# Fitting an antibody to a DUF3783 domain-containing protein

How can one antibody cover exposed aromatic rings while accommodating the charges beside them? This site on a DUF3783 domain-containing protein from Clostridium poses that problem: one helix displays tryptophan and phenylalanine next to glutamates, a loop offers threonine hydroxyls, and another helix mixes aliphatic and charged side chains. All structures and binding outcomes here come from computation, not measurement.

Target sequence: MLENDKMILIYGLNEQESNAFKKIASEYNLPKHKIIKNDMGKMTIRDILDGLNLEVFNVDLPEEKIILFNNFTDEQLKYTINLIRETFDFSPILAVITPTSIEWTFENLLEHLIEEREWFKKQKNK

Starting antibody Fv: VH: QVELVQSGAEVKKPGESLKISCKGSGYFFEIYYIGWVRQAPGKGLEWMGIIDPSEGYARYSPSFQGQVTISADKSISTAYLQWSSLKASDTAMYYCATFQMVDGGFGYWGQGTLVTVSS VL: DIALTQPASVSGSPGQSITISCTGTSSDVEDFDSFSWYQQHPGKAPKLMIYDDSIRPSGVSNRFSGSKSGNTASLTISGLQAEDEADYYCSSFFLSLGRVVFGGGTKLTVL

Modelled complex:
Amino acid sequence: MLENDKMILIYGLNEQESNAFKKIASEYNLPKHKIIKNDMGKMTIRDILDGLNLEVFNVDLPEEKIILFNNFTDEQLKYTINLIRETFDFSPILAVITPTSIEWTFENLLEHLIEEREWFKKQKNK
Amino acid sequence: QVELVQSGAEVKKPGESLKISCKGSGYFFEIYYIGWVRQAPGKGLEWMGIIDPSEGYARYSPSFQGQVTISADKSISTAYLQWSSLKASDTAMYYCATFQMVDGGFGYWGQGTLVTVSS
Amino acid sequence: DIALTQPASVSGSPGQSITISCTGTSSDVEDFDSFSWYQQHPGKAPKLMIYDDSIRPSGVSNRFSGSKSGNTASLTISGLQAEDEADYYCSSFFLSLGRVVFGGGTKLTVL
């Protein structure tokens, strides 16, 4: 288990989607969440989770919808993801934060996760 | 607690079809990739392929491309490895395992399914 | 073409430290990025011991350590115990090529 707080990190939701997420998080007592903005792309995932207030630059980040989970139990993860899917009609990239990825910048992690998805699409249609 | 439970041992003849299964429990099945690894008797581990169970997209080792089909049914938390026509050289232990690409490793392994193909 | 080469066998006495090497060679990649190590006892499924070159999963003894120098990964087992007798496999993952490769395996004998 990672030492950081149980948390949801969210990137790429529009205002309406973000408000809807906030409502279900309150209604269903989900762990706290943070919105990742483009000016946080050079921050490590650890720094974002710890709430560090760093000087950052806006970066050109891909337009993707991403939800990251830190320190969720497997049962909590299943519950939360099912709730997200019942609430929204889009398919975000879903990933857990690991001892490896917590040390990456958000920009690097985002690009890596997109590359993973694209790699599968190029191989085969299922 | 993460668990992968594979279907039981199979004894088959060359030319027969086979579909073996790997059922995940104790976690959200779609959050990990599922890989398949072959181990021939007395031999080492060979990666066969990997699937994203959320989208159903699979990728294969060049050695196994066109030889097997990897699929998943996320509604029942199950991945599959399938042959349309078994060969004697397919005799091996077959493992499924979870995979996270950021970590680069197979974290949780099934118990294995022994497939014996003989005339 | 991508290959991981391990010694066929290594041996040690209880209490000693041993190191198993894994050397990557390829015409297709310049660097091997992420090594993992697996322990397999006879008749059992492999168990992940090290990933991302040096990280131990929860529940793996700190007697096991991993390192990398260039394209050579090393698994070191300190305080060798009888139950460490097993086959050990290295593996590497290549996202850009979409490939996983296993080494040929090393049989560890504890004398």
């Amino acid at each position: 288990m990672l030492e950081n707080d149980k948390m949801i990190l969210i990137y790429g939701l529009n205002e309406q989607e973000s408000n809807a997420f906030k409502k279900i998080a309150s209604e269903y007592n989900l762990p706290k969440h943070k919105i990742i903005k483009n000016d946080m792309g050079k921050m490590t995932i650890r720094d974002i989770l710890d709430g560090l207030n760093l000087e950052v630059f806006n970066v050109d980040l891909p337009e993707e919808k991403i939800i990251l989970f830190n320190n969720f139990t497997d049962e909590q993860l299943k519950y939360t993801i099912n709730l997200i899917r019942e609430t929204f009609d889009f398919s975000p990239i879903l990933a857990v934060i690991t001892p490896t990825s917590i040390e990456w910048t958000f920009e690097n992690l985002l690009e890596h996760l997109i590359e993973e998805r694209e790699w599968f699409k190029k191989q085969k249609n299922k | 607690q993460v668990e992968l439970v594979q279907s039981g041992a199979e004894v088959k003849k060359p030319g027969e079809s086979l579909k073996i299964s790997c059922k995940g429990s104790g976690y959200f099945f779609e959050i990990y990739y599922i890989g398949w690894v072959r181990q021939a008797p007395g031999k080492g581990l060979e990666w066969m392929g990997i699937i994203d169970p959320s989208e159903g997209y699979a990728r294969y080792s060049p050695s196994f491309q066109g030889q097997v089909t990897i699929s998943a049914d996320k509604s029942i938390s199950t991945a599959y490895l399938q042959w349309s026509s078994l060969k004697a050289s397919d005799t091996a232990m077959y493992y499924c395992a979870t995979f996270q690409m950021v970590d680069g490793g197979f974290g949780y392994w099934g118990q294995g399914t022994l497939v014996t193909v003989s005339s | 073409d991508i290959a991981l080469t391990q010694p066929a066998s290594v041996s040690g006495s209880p209490g000693q430290s041993i190191t198993i090497s894994c050397t990557g060679t390829s015409s297709d990649v310049e660097d091997f990025d992420s090594f993992s190590w697996y322990q397999q006892h006879p008749g059992k499924a492999p168990k992940l011991m090290i990933y991302d070159d040096s990280i131990r999963p929860s529940g793996v003894s700190n007697r096991f350590s991993g390192s990398k120098s260039g394209n050579t990964a090393s698994l070191t087992i300190s305080g060798l115990q009888a139950e460490d007798e097993a086959d050990y496999y290295c593996s590497s993952f290549f996202l850009s090529l979409g490939r996983v490769v296993f080494g040929g395996g090393t049989k560890l004998t504890v004398l």

H: and L: mark the binder's heavy and light chains, and residues numbered without a prefix belong to the target. Numbering is sequential along each chain. Each candidate modifies the best design so far, initially the starting antibody, and is judged against it. Substitutions carry forward only where stated.

## Candidate 1

What happens on changing H:Ala58 to Thr, L:Ile55 to Tyr and L:Leu95 to Tyr?

Prediction: The combination is predicted to be strongly deleterious. Originally, H:Ala58 in CDR-H2 grazes Phe120 and Gln123, L:Ile55 in CDR-L2 grazes Pro99 and Thr100, and L:Leu95 in CDR-L3 rests against His112, Glu115 and Glu116. All three replacements add bulk and a hydroxyl, but the variant has no reliable modelled arrangement to show which matters.

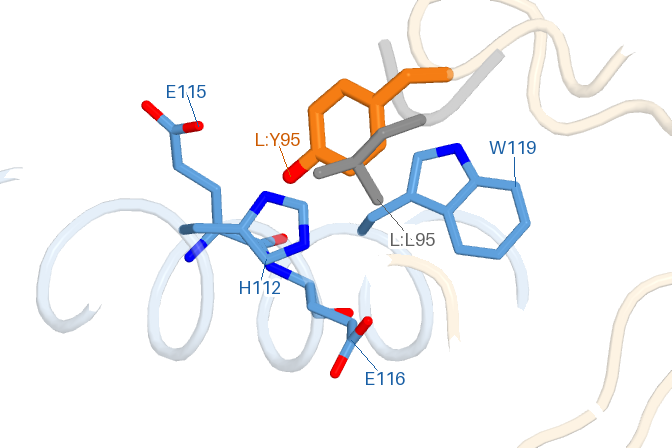
L:Leu95 to Tyr near His112, Glu115, Glu116 and Trp119, with the old side chain gray, the new one orange and target residues blue. Dashes in these pictures mark polar contacts in a single prediction; the text goes by what most predictions agree on, which may be fewer bonds.

## Candidate 2

How does the antibody fare with H:Val102 to Ile, L:Ile55 to Lys and L:Leu95 to Lys?

Prediction: A deleterious effect is predicted. H:Val102 in CDR-H3 starts nestled among Thr98, Ser101, Trp104 and His112. Lysine in place of L:Leu95 could in principle pair with the nearby glutamates, but the complex is too uncertain to show any such pairing.

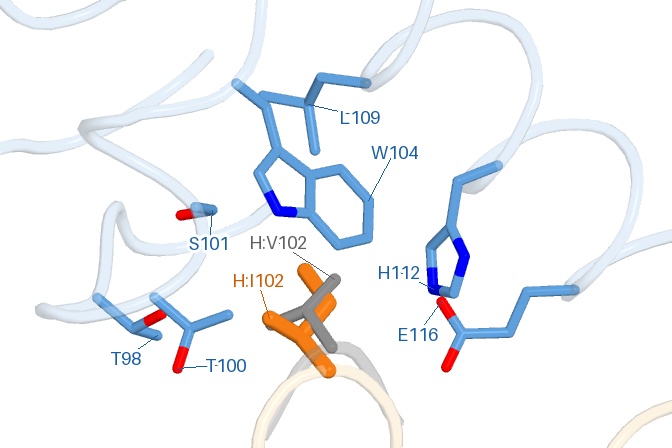
H:Val102 to Ile beside Thr98, Ser101, Trp104 and His112.

## Candidate 3

What does L:Leu95 to Thr do alone?

Prediction: It is predicted to be deleterious. Threonine is shorter and more polar than leucine, so it probably covers His112 and the glutamates' carbon chains less well. Its own contacts cannot be assigned with confidence.

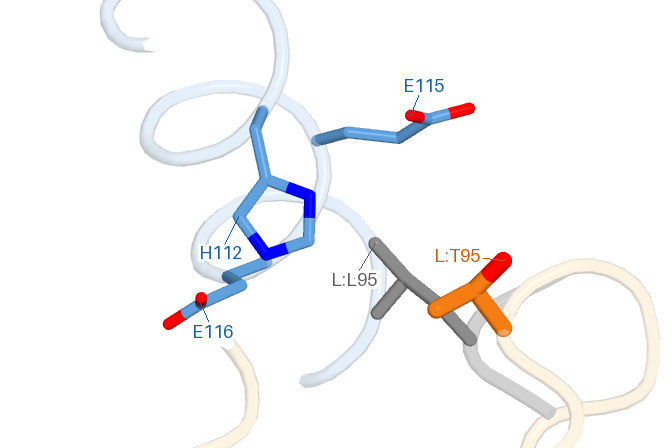
L:Leu95 to Thr with His112, Glu115 and Glu116.

## Candidate 4

What follows from changing L:Leu95 to Glu?

Prediction: This substitution is predicted to be strongly deleterious. No dependable structure emerges, but charge repulsion is a likely cause, since a carboxylate replaces a hydrocarbon lying against Glu115 and Glu116.

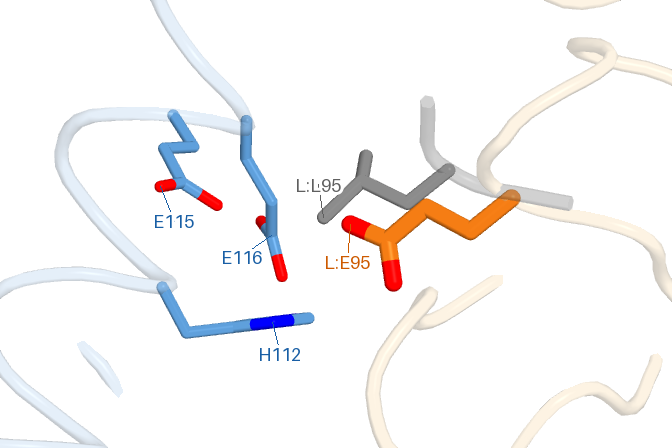
L:Leu95 to Glu beside His112, Glu115 and Glu116.

## Candidate 5

What is the effect of H:Tyr33 to Leu, L:Ile55 to Pro and L:Leu97 to Ile?

Prediction: Together they are predicted to be strongly deleterious. H:Tyr33 in CDR-H1 hydrogen-bonds to Glu116 and leans on Phe120, while L:Leu97 in CDR-L3 only brushes Trp119. Leucine cannot supply the tyrosine's hydrogen bond, and proline may distort CDR-L2. With the new contacts unresolved, either explanation remains possible.

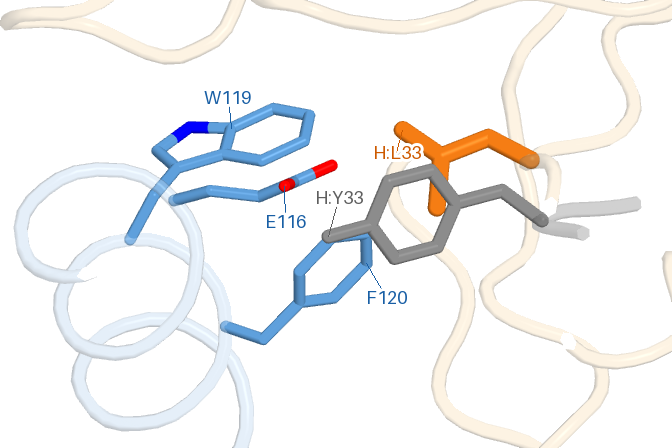
H:Tyr33 to Leu near Glu116, Trp119 and Phe120.

## Candidate 6

How do H:Phe28 to Tyr, H:Ala58 to Met and H:Val102 to Tyr act together?

Prediction: The predicted effect is strongly deleterious. H:Phe28 in CDR-H1 normally lies against Lys78 and Ile81. Every replacement is larger, and tyrosine may overcrowd the space H:Val102 occupies beside Trp104, although this variant cannot be placed reliably on the target.

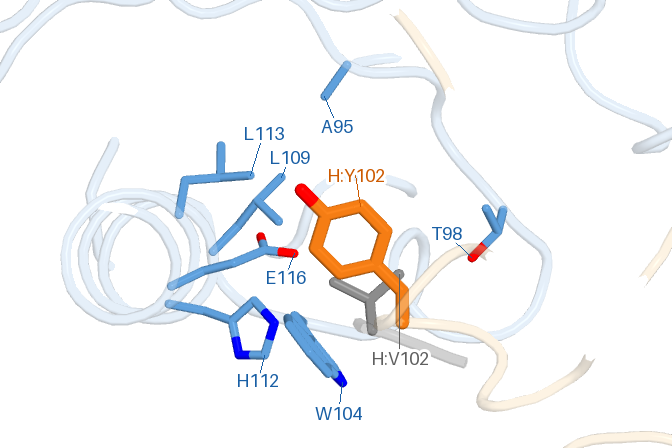
H:Val102 to Tyr among Thr98, Trp104, Leu109 and His112.

## Candidate 7

What does H:Val102 to Ile do by itself?

Prediction: The single change is predicted to be deleterious. Isoleucine keeps valine's branched, nonpolar character and adds one carbon, which suggests that room near Ser101, Trp104 and His112 is limited. There is no trustworthy geometry to confirm this.

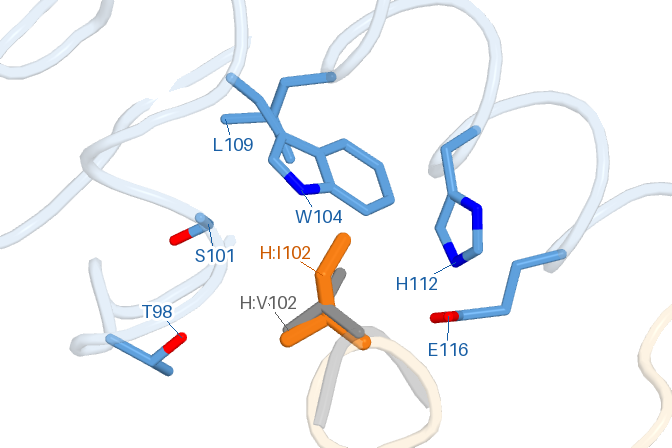
H:Val102 to Ile with Ser101, Trp104, Leu109 and His112.

## Candidate 8

What happens on changing H:Tyr57 to Gly?

Prediction: The substitution is predicted to be beneficial. This CDR-H2 tyrosine rests on Phe120, whereas glycine hardly reaches it, so the contacts do not explain the gain. Removing the ring may let the loop settle more comfortably against the helix. H:Gly57 carries forward in the best design so far.

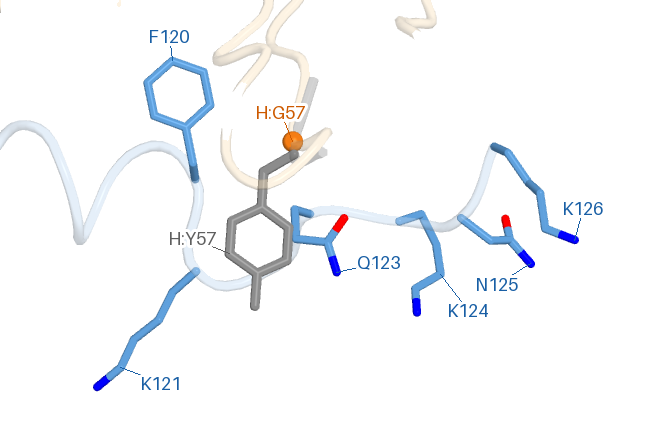
H:Tyr57 to Gly near Phe120, Gln123 and Lys124.

## Candidate 9

What comes of H:Gly56 to Ser, H:Gln100 to Leu and H:Val102 to Ile?

Prediction: This set is predicted to be deleterious. Neither residue at H:56 in CDR-H2 holds a target contact, and both residues at H:100 in CDR-H3 merely skim Val96 and Thr98. H:Ile102 keeps valine's contacts and adds Thr100 and Leu109, but the backbone hydrogen bond from L:Leu95 to Trp119 disappears. Extra bulk in one place may shift the fit elsewhere.

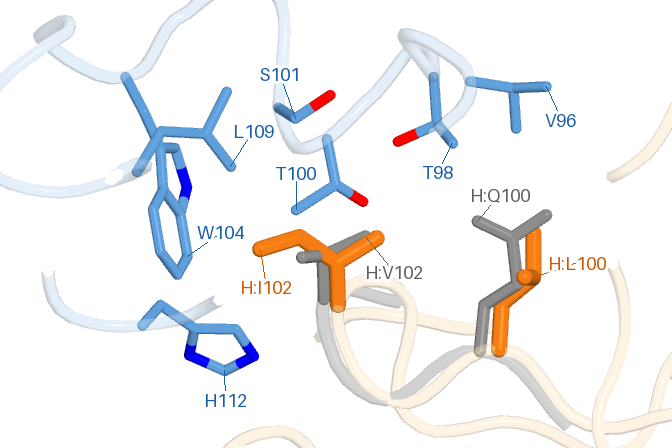
H:Val102 to Ile and H:Gln100 to Leu with Val96, Thr98, Trp104 and Leu109.

## Candidate 10

How does the design respond to H:Tyr27 to Ser, H:Phe28 to Tyr and H:Gly57 to Ile?

Prediction: The changes are predicted to be deleterious. In CDR-H1, H:Ser27 contacts Leu77 and Lys78 where tyrosine met Asp74, and H:Tyr28 gives up Lys78 and Ile81 for a faint touch on Asp74. H:Ile57 reaches Phe120 and Lys124, but H:Ile50 loses Phe120 and L:Leu95 loses its backbone bond to Trp119. The new packing apparently fails to repay these losses.

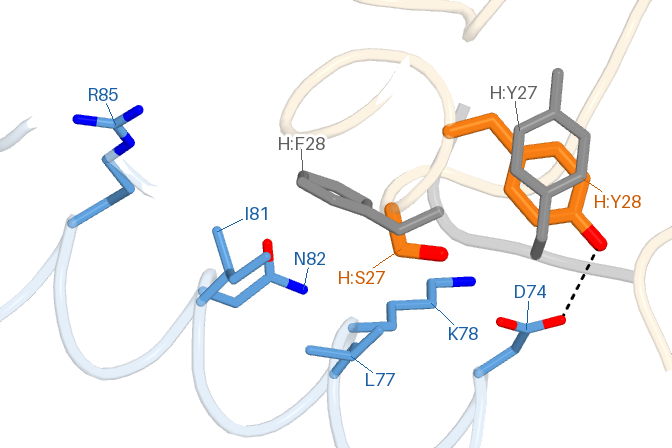
H:Phe28 to Tyr and H:Tyr27 to Ser beside Asp74, Leu77, Lys78 and Ile81.

## Candidate 11

What results from H:Gly26 to His, H:Phe28 to Glu and H:Asp103 to Met?

Prediction: A strongly deleterious outcome is predicted. Beforehand, H:Gly26 in CDR-H1 grazes Asp74, H:Phe28 covers Lys78 and Ile81, and H:Asp103 in CDR-H3 hydrogen-bonds to Thr98 and Thr100. Glutamate is a poor partner for isoleucine, and methionine cannot reproduce a carboxylate's hydrogen bonds. Both could contribute, though the new interface is undetermined.

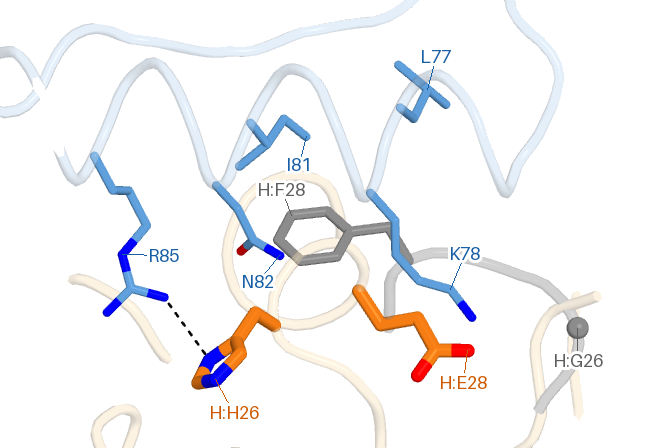
H:Phe28 to Glu and H:Gly26 to His near Lys78, Ile81 and Arg85.

## Candidate 12

What is the effect of H:Met101 to Phe?

Prediction: On its own, it is predicted to be deleterious. Both side chains at this CDR-H3 position press against Glu116, Trp119 and Phe120, but the backbone bond from L:Leu95 to Trp119 is lost. The rigid ring may nudge a helix that flexible methionine accommodates.

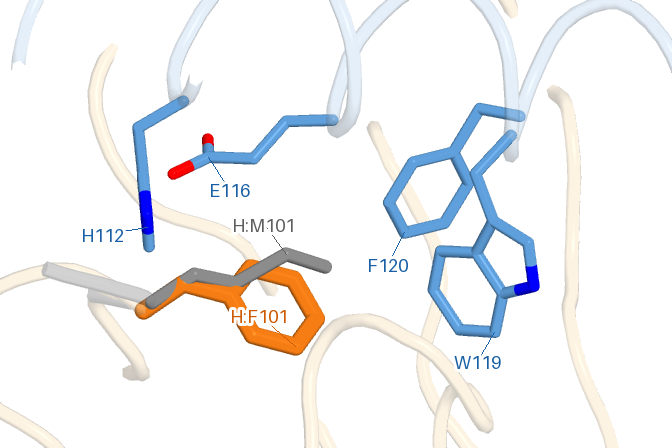
H:Met101 to Phe with Glu116, Trp119 and Phe120.

## Candidate 13

What happens when H:Gln100 to Leu, H:Met101 to Phe and L:Leu95 to Phe are combined?

Prediction: The trio is predicted to be beneficial. L:Phe95 keeps leucine's packing against His112, Glu115 and Glu116 and extends it to Trp119, though without the backbone hydrogen bond. H:Phe101 retains methionine's partners, H:Leu100 still only skims Val96 and Thr98, and H:Ile31 gains contact with Ala95.

Because H:Phe101 alone is unfavorable, its value may depend on its neighbors, perhaps with the two new rings fitting jointly around Trp119. No single substitution can take the credit, and all three enter the best design so far.

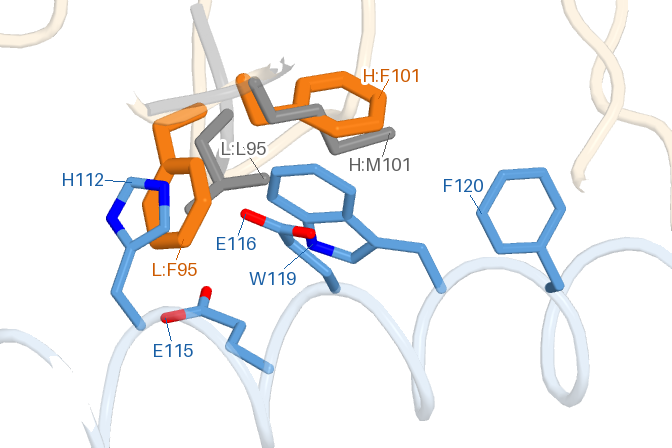
L:Leu95 to Phe and H:Met101 to Phe beside His112, Glu116, Trp119 and Phe120.

## Candidate 14

What does L:Ser34 to Gly do?

Prediction: This change is predicted to be deleterious. Neither residue at this CDR-L1 position makes lasting contact with the target, yet H:Ile31 loses Ala95. The effect is presumably indirect.

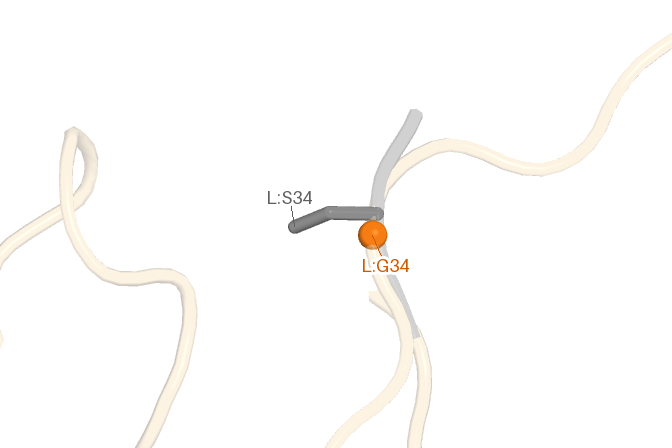
L:Ser34 to Gly, with no target residue near enough to draw.

## Candidate 15

How does H:Ile51 to Trp fare?

Prediction: Tryptophan here is predicted to be deleterious. Like isoleucine, it has only marginal contact with Phe120, and H:Ile31 again parts from Ala95. The large ring may disturb the packing of CDR-H2 without covering more target.

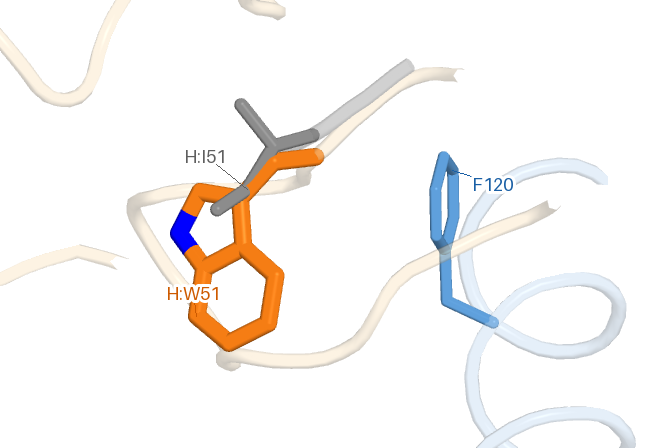
H:Ile51 to Trp near Phe120.

## Candidate 16

What follows from L:Phe95 to Tyr?

Prediction: The added hydroxyl is predicted to be strongly deleterious. Tyrosine stays against Glu115 and Glu116 and hydrogen-bonds to their backbone, but loses phenylalanine's packing with His112 and Trp119. Nonpolar coverage seems to matter more here than added hydrogen bonds, consistent with the threonine and glutamate variants.

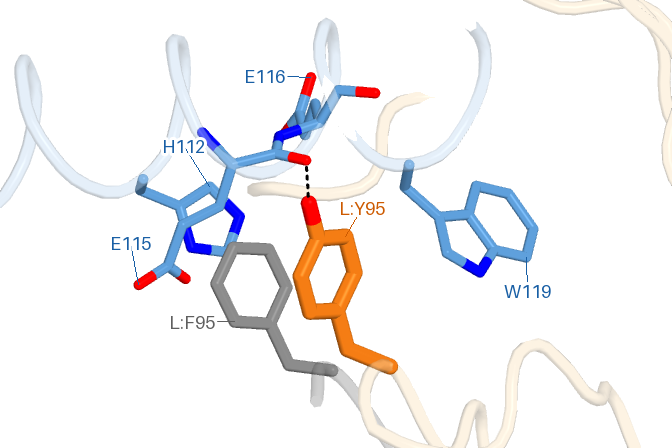
L:Phe95 to Tyr with His112, Glu115, Glu116 and Trp119.

## Candidate 17

What comes of H:Ile34 to Leu, H:Gly105 to Ala and L:Ser34 to Gly?

Prediction: Jointly they are predicted to be beneficial. These positions, in CDR-H1, CDR-H3 and CDR-L1 respectively, have no persistent target contact before or after. Elsewhere, H:Val2 gains a backbone hydrogen bond to Asp74, H:Tyr33 adds packing against Glu116, and H:Ile50 meets Trp119. The substitutions may adjust how the loops are supported, and context evidently matters, since L:Gly34 alone is unfavorable. All three are kept.

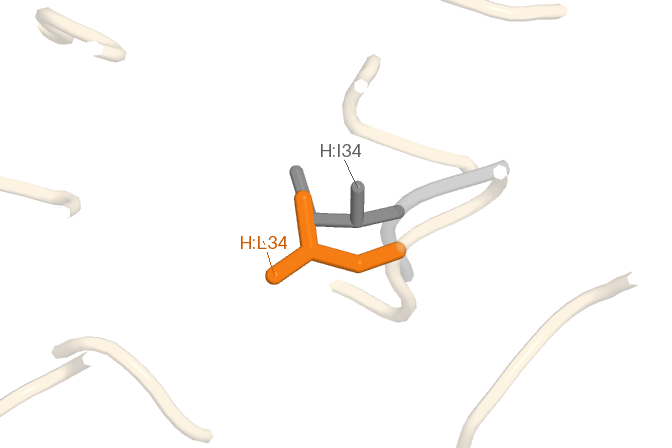
H:Ile34 to Leu, with no target residue close enough to show.

## The resulting design

Candidate 17 is the overall best and is predicted to be far better than the start. It carries H:Leu34, H:Gly57, H:Leu100, H:Phe101, H:Ala105, L:Gly34 and L:Phe95, and its interface is modelled with confidence.

Final sequence: VH: QVELVQSGAEVKKPGESLKISCKGSGYFFEIYYLGWVRQAPGKGLEWMGIIDPSEGGARYSPSFQGQVTISADKSISTAYLQWSSLKASDTAMYYCATFLFVDGAFGYWGQGTLVTVSS VL: DIALTQPASVSGSPGQSITISCTGTSSDVEDFDGFSWYQQHPGKAPKLMIYDDSIRPSGVSNRFSGSKSGNTASLTISGLQAEDEADYYCSSFFFSLGRVVFGGGTKLTVL

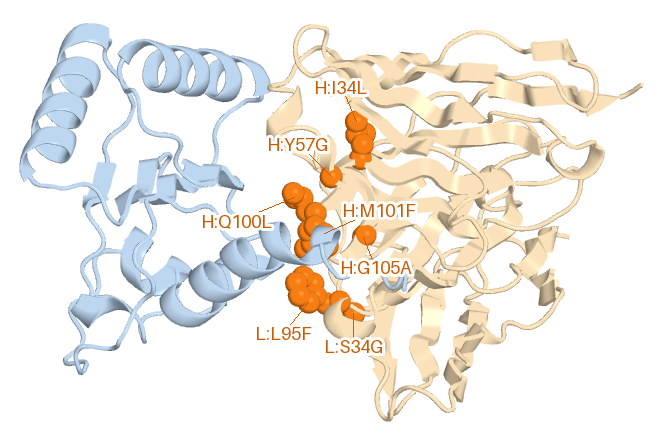
The whole final complex, with the target pale blue, the binder pale orange and side chains that differ from the start as orange spheres.

## What this target wants from a binder

The predictions favor nonpolar coverage of the helix from His112 to Phe120. L:Phe95 and H:Phe101, introduced together with H:Leu100, provide it alongside H:Ile50 and L:Phe93. Hydrogen bonds accompany this packing: H:Tyr33 to Glu116, H:Arg59 to the backbone of Trp119, and a restored backbone bond between L:Phe95 and Trp119. Nearby, glycine is preferred to tyrosine at H:57.

At the target's loop, the favored design keeps compact H:Val102 against Ser101 and Trp104, and the H:Asp103 carboxylate on Thr98 and Thr100. On the other helix, nonpolar H:Phe28 and H:Ile31 cover Ile81 and Leu77, while H:Glu30 forms a salt bridge with Arg85. Of these binder positions, only H:102 is tested by a lone substitution.

The predictions disfavor polar or acidic side chains at L:95, even tyrosine, and added bulk at H:102 or H:51. They also favor judging substitutions in combination, because one that is deleterious alone can belong to a beneficial set.